Designing a minibinder against a cyclophilin-like protein

The target is a cyclophilin-like domain-containing protein from Bacillota.

Target sequence: MPAAEQLVRVTDSQGTTLTLHLNGSPAAKDLCAQLPLDIAVENYSTNEKIFYPPKKLNTADTPMAKPKVGMVAYYAPWDDVVLFYAPLNGGELYELGYVEEDAGQIEKLSGTLHIEQVHP

Starting binder sequence: NNMRLIRIDVIVRPEPGDTDKEVERRARDAVAERLDGFDINIADAEVEVEVDEDGTAYATAEAYQ

Modelled complex:
């Protein structure tokens, strides 16, 4: 079977819940292989919620794209996973997927995330 | 060949509270934005970033178009 879309649930300590739709790229699979995680989320700038997976992701054969609101990405120089809630001018990041919920839900994330794969 | 060398130089001053890592990121973002104007992915460019002792980032990028 070709790699299916991977669903990941993110819940913060205040009950904010997001569903990530991850693609079948090597980097997305590497993220899924590290789940479940309990890990701090940080805000970066005015457009990103980020977390640092314990092991860096394999970016070989992983597509890059210009960031857009709702994108799940990997920023290799920092080894962090990014959830965009506002645009970034310029740049391309490794695309891992997208967030089902609106930017406002992404922007609310704080504290510690519980991240787990969802099985249909 | 007919390819044109694109060279970009960017200087980014630190903002209050910036770590070296953060000012470097802003410099890389600025380089990426400039390269996007040439339809060049930063991953296809050779990029060097230095942060000096005052916390200022100096980034250079070279790529072919």
């Amino acid at each position: 079977m070709p790699a299916a879309e991977q669903l990941v649930r993110v819940t913060d300590s205040q009950g904010t819940t997001l569903t990530l739709h991850l693609n079948g790229s090597p980097a997305a699979k590497d993220l899924c292989a590290q789940l479940p995680l309990d890990i701090a989320v940080e805000n970066y700038s005015t457009n990103e919620k980020i977390f640092y997976p314990p092991k860096k992701l394999n970016t070989a054969d992983t597509p890059m794209a210009k960031p857009k609101v709702g994108m799940v990405a990997y920023y290799a120089p920092w080894d962090d996973v990014v959830l965009f809630y506002a645009p970034l001018n310029g740049g391309e990041l490794y695309e891992l997927g997208y967030v089902e919920e609106d930017a406002g839900q992404i922007e609310k994330l704080s504290g510690t995330l519980h991240i787990e794969q969802v099985h249909p | 060949n007919n390819m044109r060398l694109i060279r970009i130089d960017v200087i980014v001053r630190p903002e209050p509270g910036d770590t070296d890592k953060e000012v470097e990121r802003r410099a890389r973002d600025a380089v990426a934005e400039r390269l996007d104007g040439f339809d060049i992915n930063i991953a296809d460019a050779e990029v060097e970033v230095e942060v000096d002792e005052d916390g200022t980032a100096y980034a250079t990028a070279e790529a072919y178009q």

All structures and binding outcomes described here are computed, not measured.

Round 1 puts arginine in place of Glu22 and phenylalanine in place of Asp29, both on the binder's helix. The starting design has no reliable placement on the target, so what these residues touch is unknown. For binding to the target, the pair is predicted to be harmful. The variant cannot be placed either, leaving no contacts to explain the result.

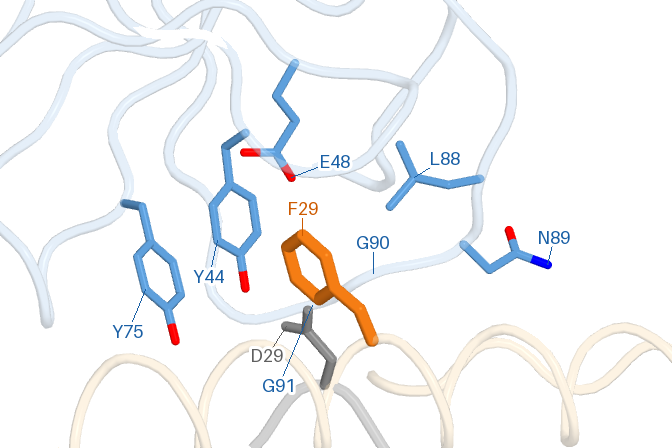
Phenylalanine (orange) in place of binder Asp29 (gray), with target residues including Tyr44, Tyr75 and Leu88 in blue. In every panel, a dashed line is a polar contact in that particular model; a bond that most other predictions lack is treated as absent in the text.

Round 2 returns to the starting design, with tyrosine in place of Glu33 and serine in place of Asp36, helix residues whose partners are likewise unknown. Predicted binding under these substitutions is impaired. Removing the two acids produces no dependable binding arrangement, and both changes are dropped.

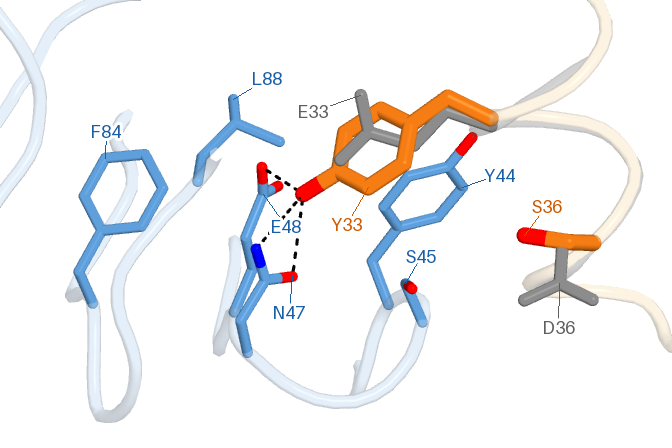
Tyrosine and serine in place of binder Glu33 and Asp36, with the old binder overlaid on the new pose near target Tyr44, Glu48 and Phe84.

Round 3 tries leucine in place of Arg25 and glutamate in place of Asp36 on the same unplaced helix. After this change, binding is expected to be reduced. The binder's position stays uncertain, so the cause cannot be traced.

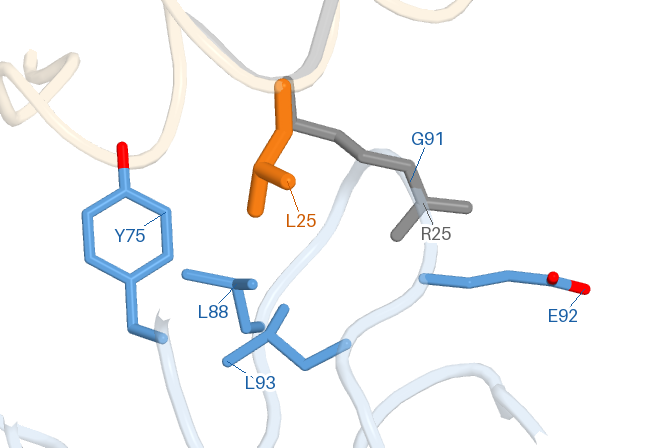
Leucine in place of binder Arg25, with the old binder overlaid on the new pose near target Tyr75, Leu88 and Glu92.

Round 4 puts isoleucine in place of Lys21, asparagine in place of Ala32 and serine in place of Asp36, again helix positions without known contacts. The combination is computed to harm binding. No trustworthy interface emerges, and the starting sequence remains the best design so far.

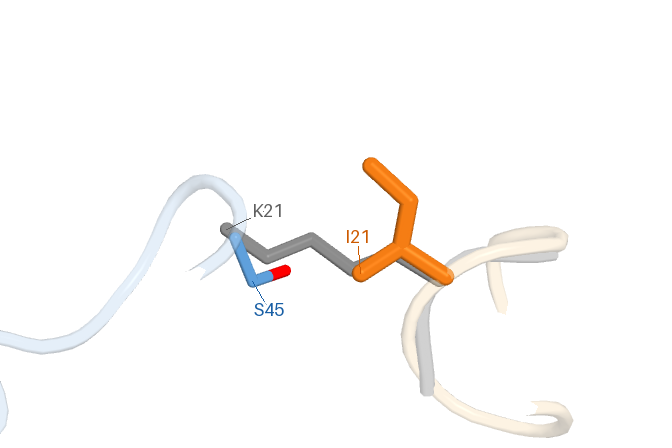
Isoleucine in place of binder Lys21, with the old binder overlaid on the new pose near target Ser45.

Round 5 puts arginine in place of the binder's Glu22 on the helix, leucine in place of its Ala43 in a loop, and arginine in place of its Glu48 on the second strand. None of the old residues has an assignable partner. Predicted binding under these substitutions is greatly improved, and this becomes the best design so far.

The binder now has a well-defined position. Its Arg22 lies against target Tyr44, and its Leu43 nestles among target Met64, Glu92 and Tyr94, while its Arg48 makes no lasting contact. Leucine plausibly covers nonpolar surface that alanine cannot reach, and trading two acids for two bases may suit this acidic target. Because the substitutions arrive together, none can take sole credit.

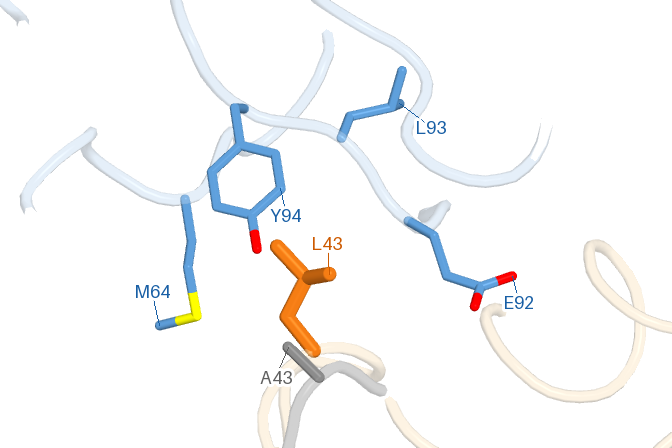
Leucine in place of binder Ala43, with target Met64, Glu92, Leu93 and Tyr94.

Round 6 puts threonine in place of Val23, a helix residue with no persistent target contact. Binding is expected to improve after this substitution, which is carried forward. Threonine has valine's branched shape with a hydroxyl replacing a methyl, but it does not engage the target either, so contacts do not explain the gain.

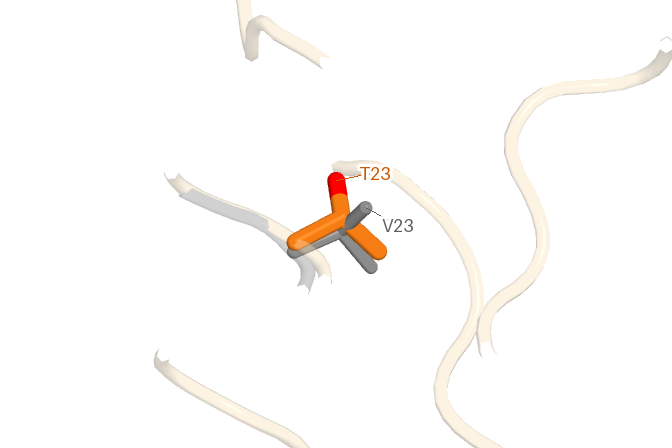
Threonine in place of binder Val23, with no target residue close enough to draw.

Round 7 tries aspartate in place of neighboring Glu24, which also lacks a regular target partner. For binding, the substitution is predicted to be inconsequential, and it is not kept. The shorter acid stays out of the interface. Binder Arg25 loses its hydrogen bond to target Tyr75, apparently at little cost.

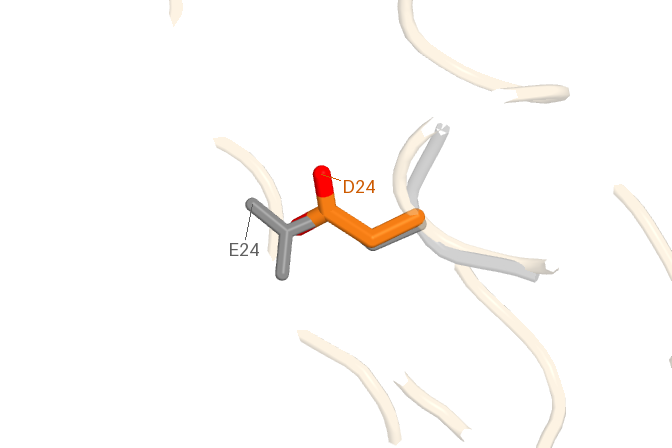
Aspartate in place of binder Glu24, with no target residue close enough to draw.

Round 8 puts phenylalanine in place of Asp29, which only grazes target Tyr44 and Tyr75 from the helix. Modelled binding under this substitution is severely impaired, so aspartate stays.

The ring presses against target Tyr75, Leu88 and Gly91. Binder Arg25 exchanges its hydrogen bond to target Tyr75 for a salt bridge with target Asp80, binder Ala32 meets target Gly91, and binder Glu33 leaves target Asn89. New packing need not be favorable: a rigid ring may crowd this loop or cover backbone groups without offering them hydrogen bonds.

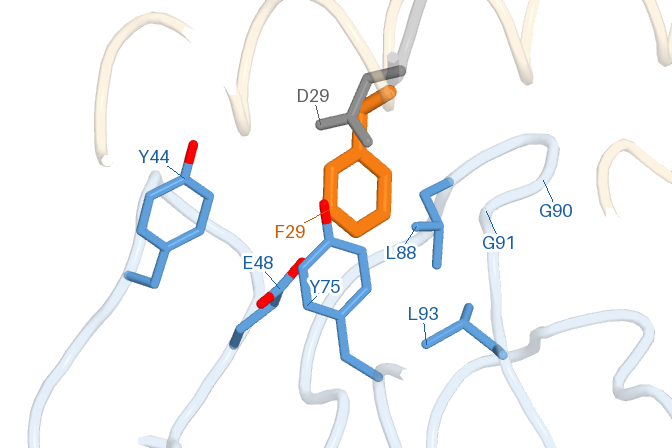
Phenylalanine in place of binder Asp29, with target residues including Tyr75, Leu88 and Gly91.

Round 9 changes the binder's loops, with lysine in place of Asp44, which rests on target Met64, and aspartate in place of Glu53, which has no stable contact. Predicted binding afterward is about the same, and neither is retained. Binder Lys44 still touches target Met64, suggesting that this contact cares little about charge.

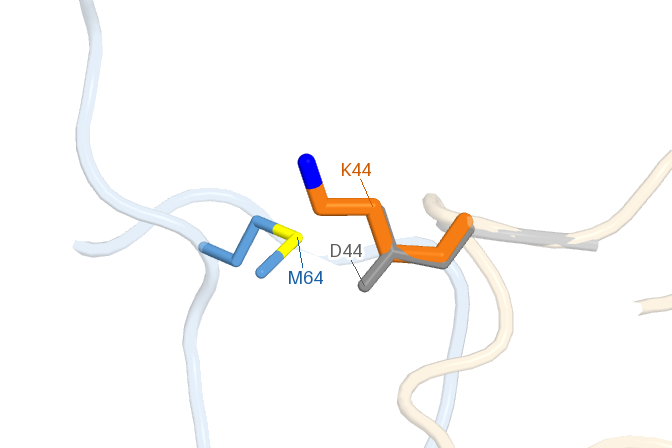
Lysine in place of binder Asp44, beside target Met64.

Round 10 combines phenylalanine in place of Asp29, which brushes target Tyr44 and Tyr75, with glutamate in place of Asp54, a loop residue outside the interface. The pair is predicted to be very harmful to binding and is discarded. Binder Glu54 finds no partner, while the contact changes of round 8 recur, except that binder Glu33 keeps its contact. Phenylalanine, very damaging alone, is the likely cause.

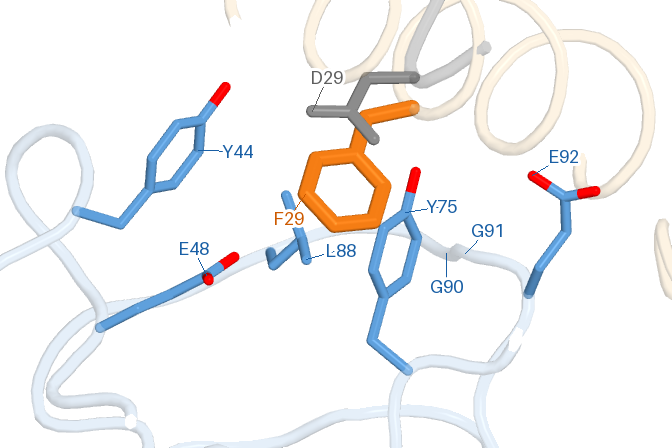
Phenylalanine in place of binder Asp29, with target residues including Tyr75, Leu88, Gly91 and Glu92.

Round 11 puts glutamate in place of Asp18 in a loop and valine in place of Ala59 on the third strand. Neither old residue consistently touches the target. Computed binding under the pair is improved, and both join the best design so far. The new side chains also stay off the target, but binder Asp36 now reaches target Asn89. A small adjustment of the fold could be responsible, though the two effects cannot be separated.

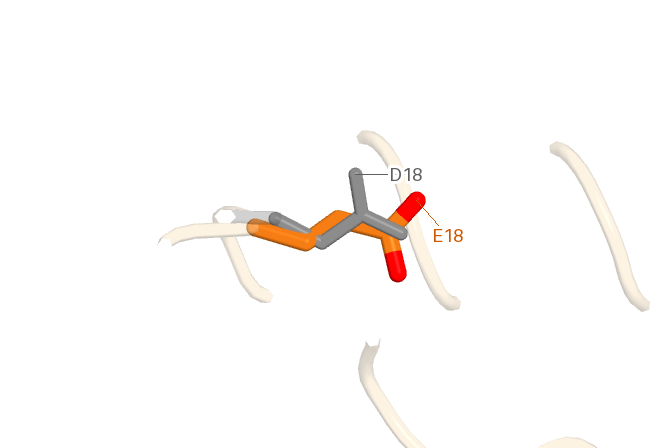
Glutamate in place of binder Asp18, with no target residue close enough to draw.

Round 12 puts glutamine in place of Asp29, still skimming target Tyr44 and Tyr75, and alanine in place of Val31, a helix residue without a target partner. Binding is expected to improve after these substitutions, and both are kept.

Binder Gln29 lies against target Leu88 and hydrogen bonds to the backbone of target Asn89 and Gly90, while binder Ala31 remains uninvolved. Binder Ala32 shifts from target Gly90 to Gly91, binder Asp36 gains target Gly90, and binder Arg28 loses its packing against target Glu92. Glutamine's longer, neutral amide probably suits the loop's backbone, although it is not tested alone. Binder Arg25 again trades its bond to target Tyr75 for a salt bridge with target Asp80, but phenylalanine brings the same exchange, so that cannot by itself explain the gain.

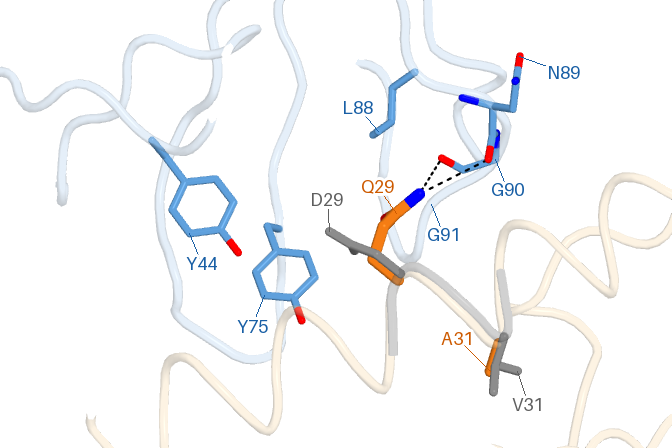
Glutamine and alanine in place of binder Asp29 and Val31, with target residues including Leu88, Asn89 and Gly90.

Round 13 tries lysine in place of Arg28 and phenylalanine in place of Leu43. The helix arginine touches target Pro77 and forms a salt bridge with target Glu92, while the loop leucine sits among target Met64, Glu92 and Tyr94. For binding, the pair is predicted to be highly damaging and is rejected. The binder no longer settles into a clear position. Charge and nonpolar character are conserved, so reach or shape probably matters at one or both sites.

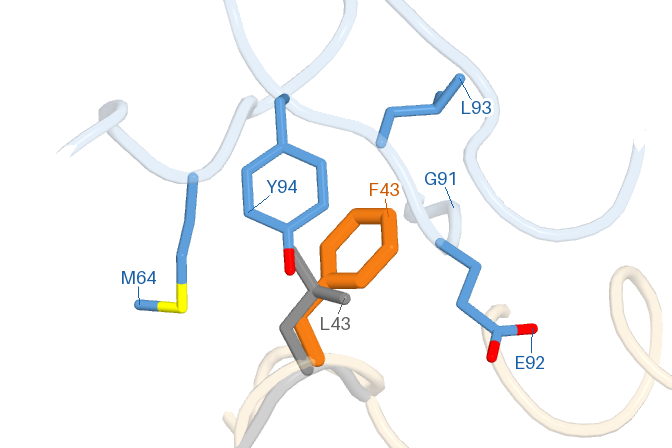
Phenylalanine in place of binder Leu43, overlaid on the earlier pose near target Met64, Glu92 and Tyr94.

Round 14 puts histidine in place of Glu33, which leans on target Asn89 from the helix. Predicted binding under this substitution is badly impaired, so glutamate stays. Histidine still touches target Asn89, and binder Arg28 regains packing against target Glu92. However, binder Gln29 loses its backbone hydrogen bonds and binder Asp36 loses target Gly90. The ring seems to disturb how its neighbors meet the target loop.

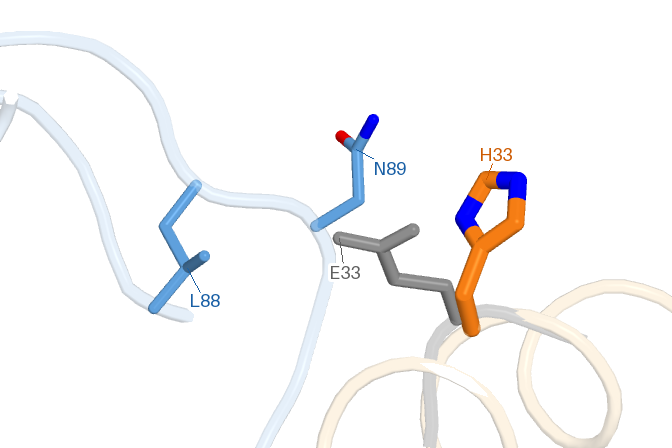
Histidine in place of binder Glu33, with target Leu88 and Asn89.

Round 15 puts proline in place of Lys21, which lies against target Trp78, and alanine in place of Leu43, the partner of target Met64, Glu92 and Tyr94. Binding is expected to fall sharply afterward, and neither is kept. The variant has no reliable placement. Proline lacks a backbone amide hydrogen and may distort the helix, while alanine would give up much of leucine's packing. Either could be responsible.

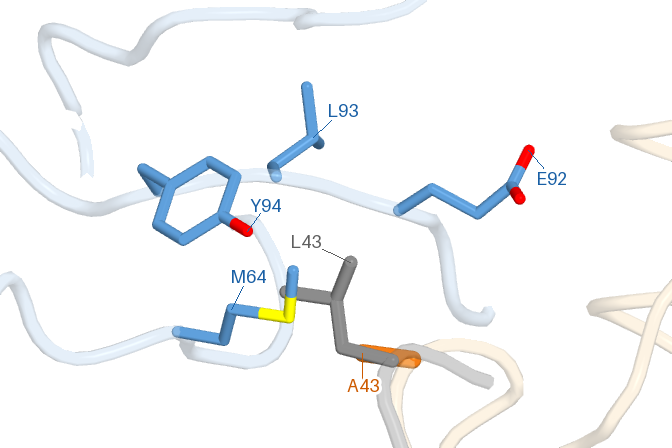
Alanine in place of binder Leu43, with target Met64, Glu92, Leu93 and Tyr94.

Round 16 puts histidine in place of both Arg25 and Arg28, and lysine in place of Glu33. Binder Arg25 lies among target Tyr44, Tyr75 and Trp78 and forms salt bridges with target Glu48 and Asp80. Binder Arg28 engages target Pro77 and Glu92, and binder Glu33 touches target Asn89. The set is computed to be very harmful to binding and is dropped. No clear interface survives, perhaps because histidine, shorter and mostly neutral, cannot sustain arginine's salt bridges.

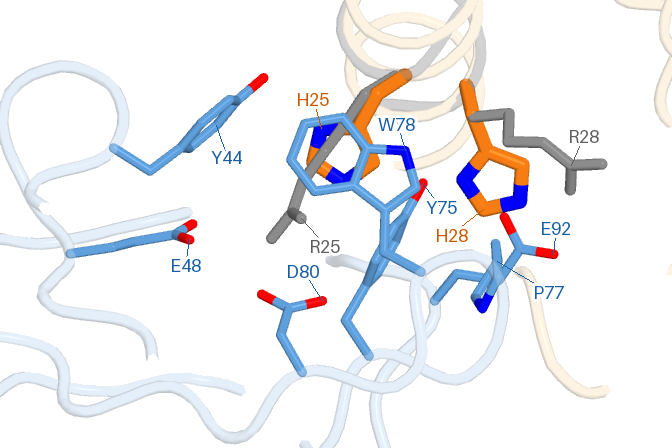
Histidines in place of binder Arg25 and Arg28, overlaid on the earlier pose near target Glu48, Trp78, Asp80 and Glu92.

Round 17 tries asparagine in place of Glu33, beside target Asn89, and isoleucine in place of Asn41, a loop residue that touches target Met64 and hydrogen bonds to the backbone of target Ala65. Modelled binding under the pair is strongly impaired, and it is set aside. Both new residues keep their packing partners, but the hydrogen bond disappears and binder Asp36 loses target Gly90. Isoleucine's side chain cannot hydrogen bond, which may account for part of the decline.

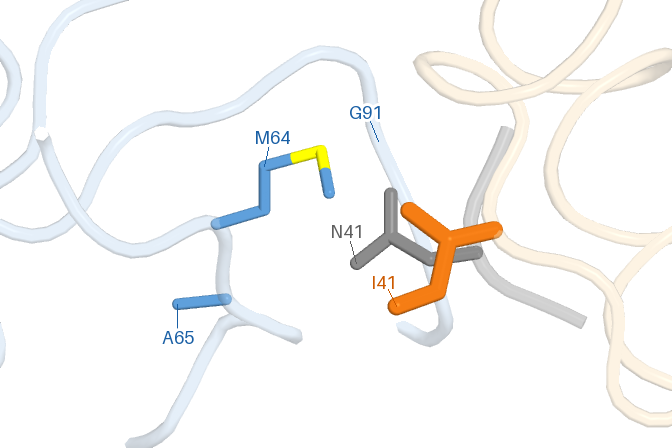
Isoleucine in place of binder Asn41, with target Met64, Ala65 and Gly91.

Round 18 puts alanine in place of Arg25, which occupies the target's aromatic and acidic patch, and glutamine in place of Asp36, which meets target Asn89 and Gly90. Predicted binding afterward is greatly reduced, and neither is retained. The binder's placement becomes uncertain. Losing arginine's charge and long packing surface is a plausible cause, though glutamine may contribute.

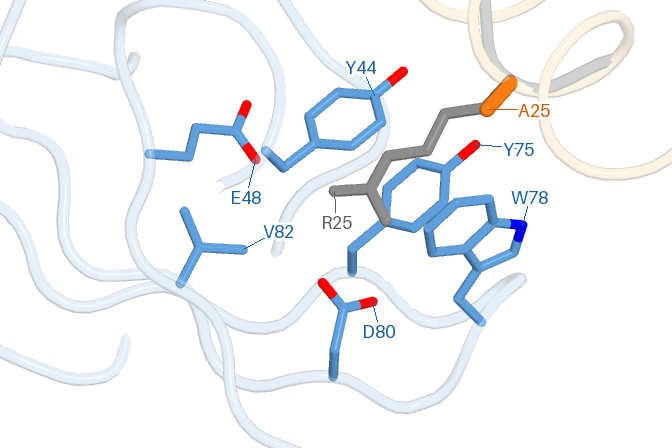
Alanine in place of binder Arg25, overlaid on the earlier pose near target Tyr44, Glu48, Tyr75, Trp78 and Asp80.

Round 19 puts phenylalanine in place of Arg25 at that same patch, and arginine in place of Ala32, which sits against target Gly91. For binding, the pair is predicted to be very harmful and is rejected. Again no dependable arrangement emerges. Phenylalanine might meet the target's rings but cannot pair with its acids, and arginine may be too large for the space alanine occupies.

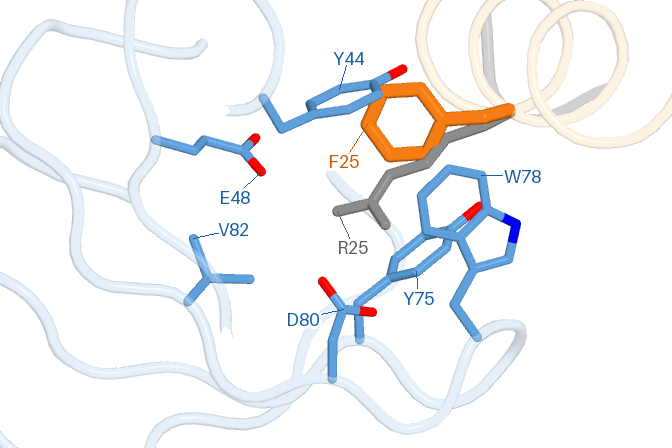
Phenylalanine in place of binder Arg25, overlaid on the earlier pose near target Tyr44, Glu48, Tyr75, Trp78 and Asp80.

The best design overall comes from round 12 and carries Glu18, Arg22, Thr23, Gln29, Ala31, Leu43, Arg48 and Val59. It has a confidently modelled interface and is predicted to bind far better than the starting design.

Final binder sequence: NNMRLIRIDVIVRPEPGETDKRTERRARQAAAERLDGFDINILDAEVRVEVDEDGTAYVTAEAYQ

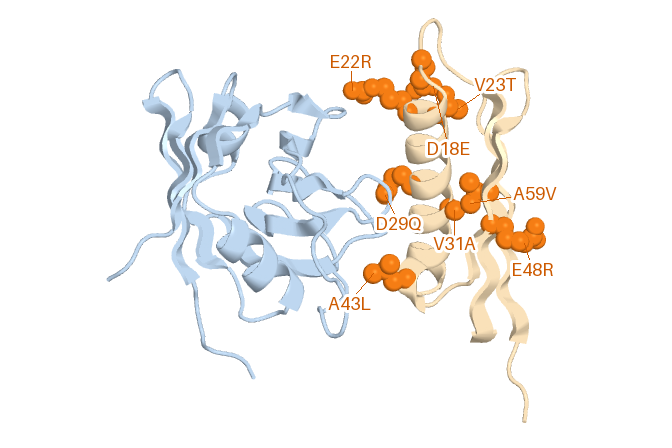
The final complex, with the target pale blue, the binder pale orange and side chains that differ from the start as orange spheres.

Against this target, the predictions favor a helix presenting long, positively charged side chains to aromatic and acidic residues. Binder Arg25 appears central, meeting target Tyr44, Tyr75 and Trp78 while pairing with target Glu48 and Asp80. Binder Lys21 and Arg22 add packing on target Trp78, with the arginine also reaching target Tyr44, and binder Arg28 pairs with target Glu92.

Along the target loop from Leu88 to Gly91, they favor glutamine at binder position 29 for backbone hydrogen bonds, supported by the binder's small Ala32 and its Glu33 and Asp36. Around target Met64 and Tyr94, they favor a medium-sized nonpolar residue, binder Leu43, with binder Asn41 bonding to the backbone of target Ala65. Binder Ile42 and Asp44 add packing, and the latter position appears to tolerate lysine.

The predictions argue most directly against phenylalanine at binder position 29 and histidine at 33. From combined substitutions, and so less certainly, they also discourage replacing the binder's Arg25, Arg28, Asn41 or Leu43, placing proline at 21, or adding bulk at 32. Positions outside the interface remain worth exploring, since modest changes there can also improve predicted binding.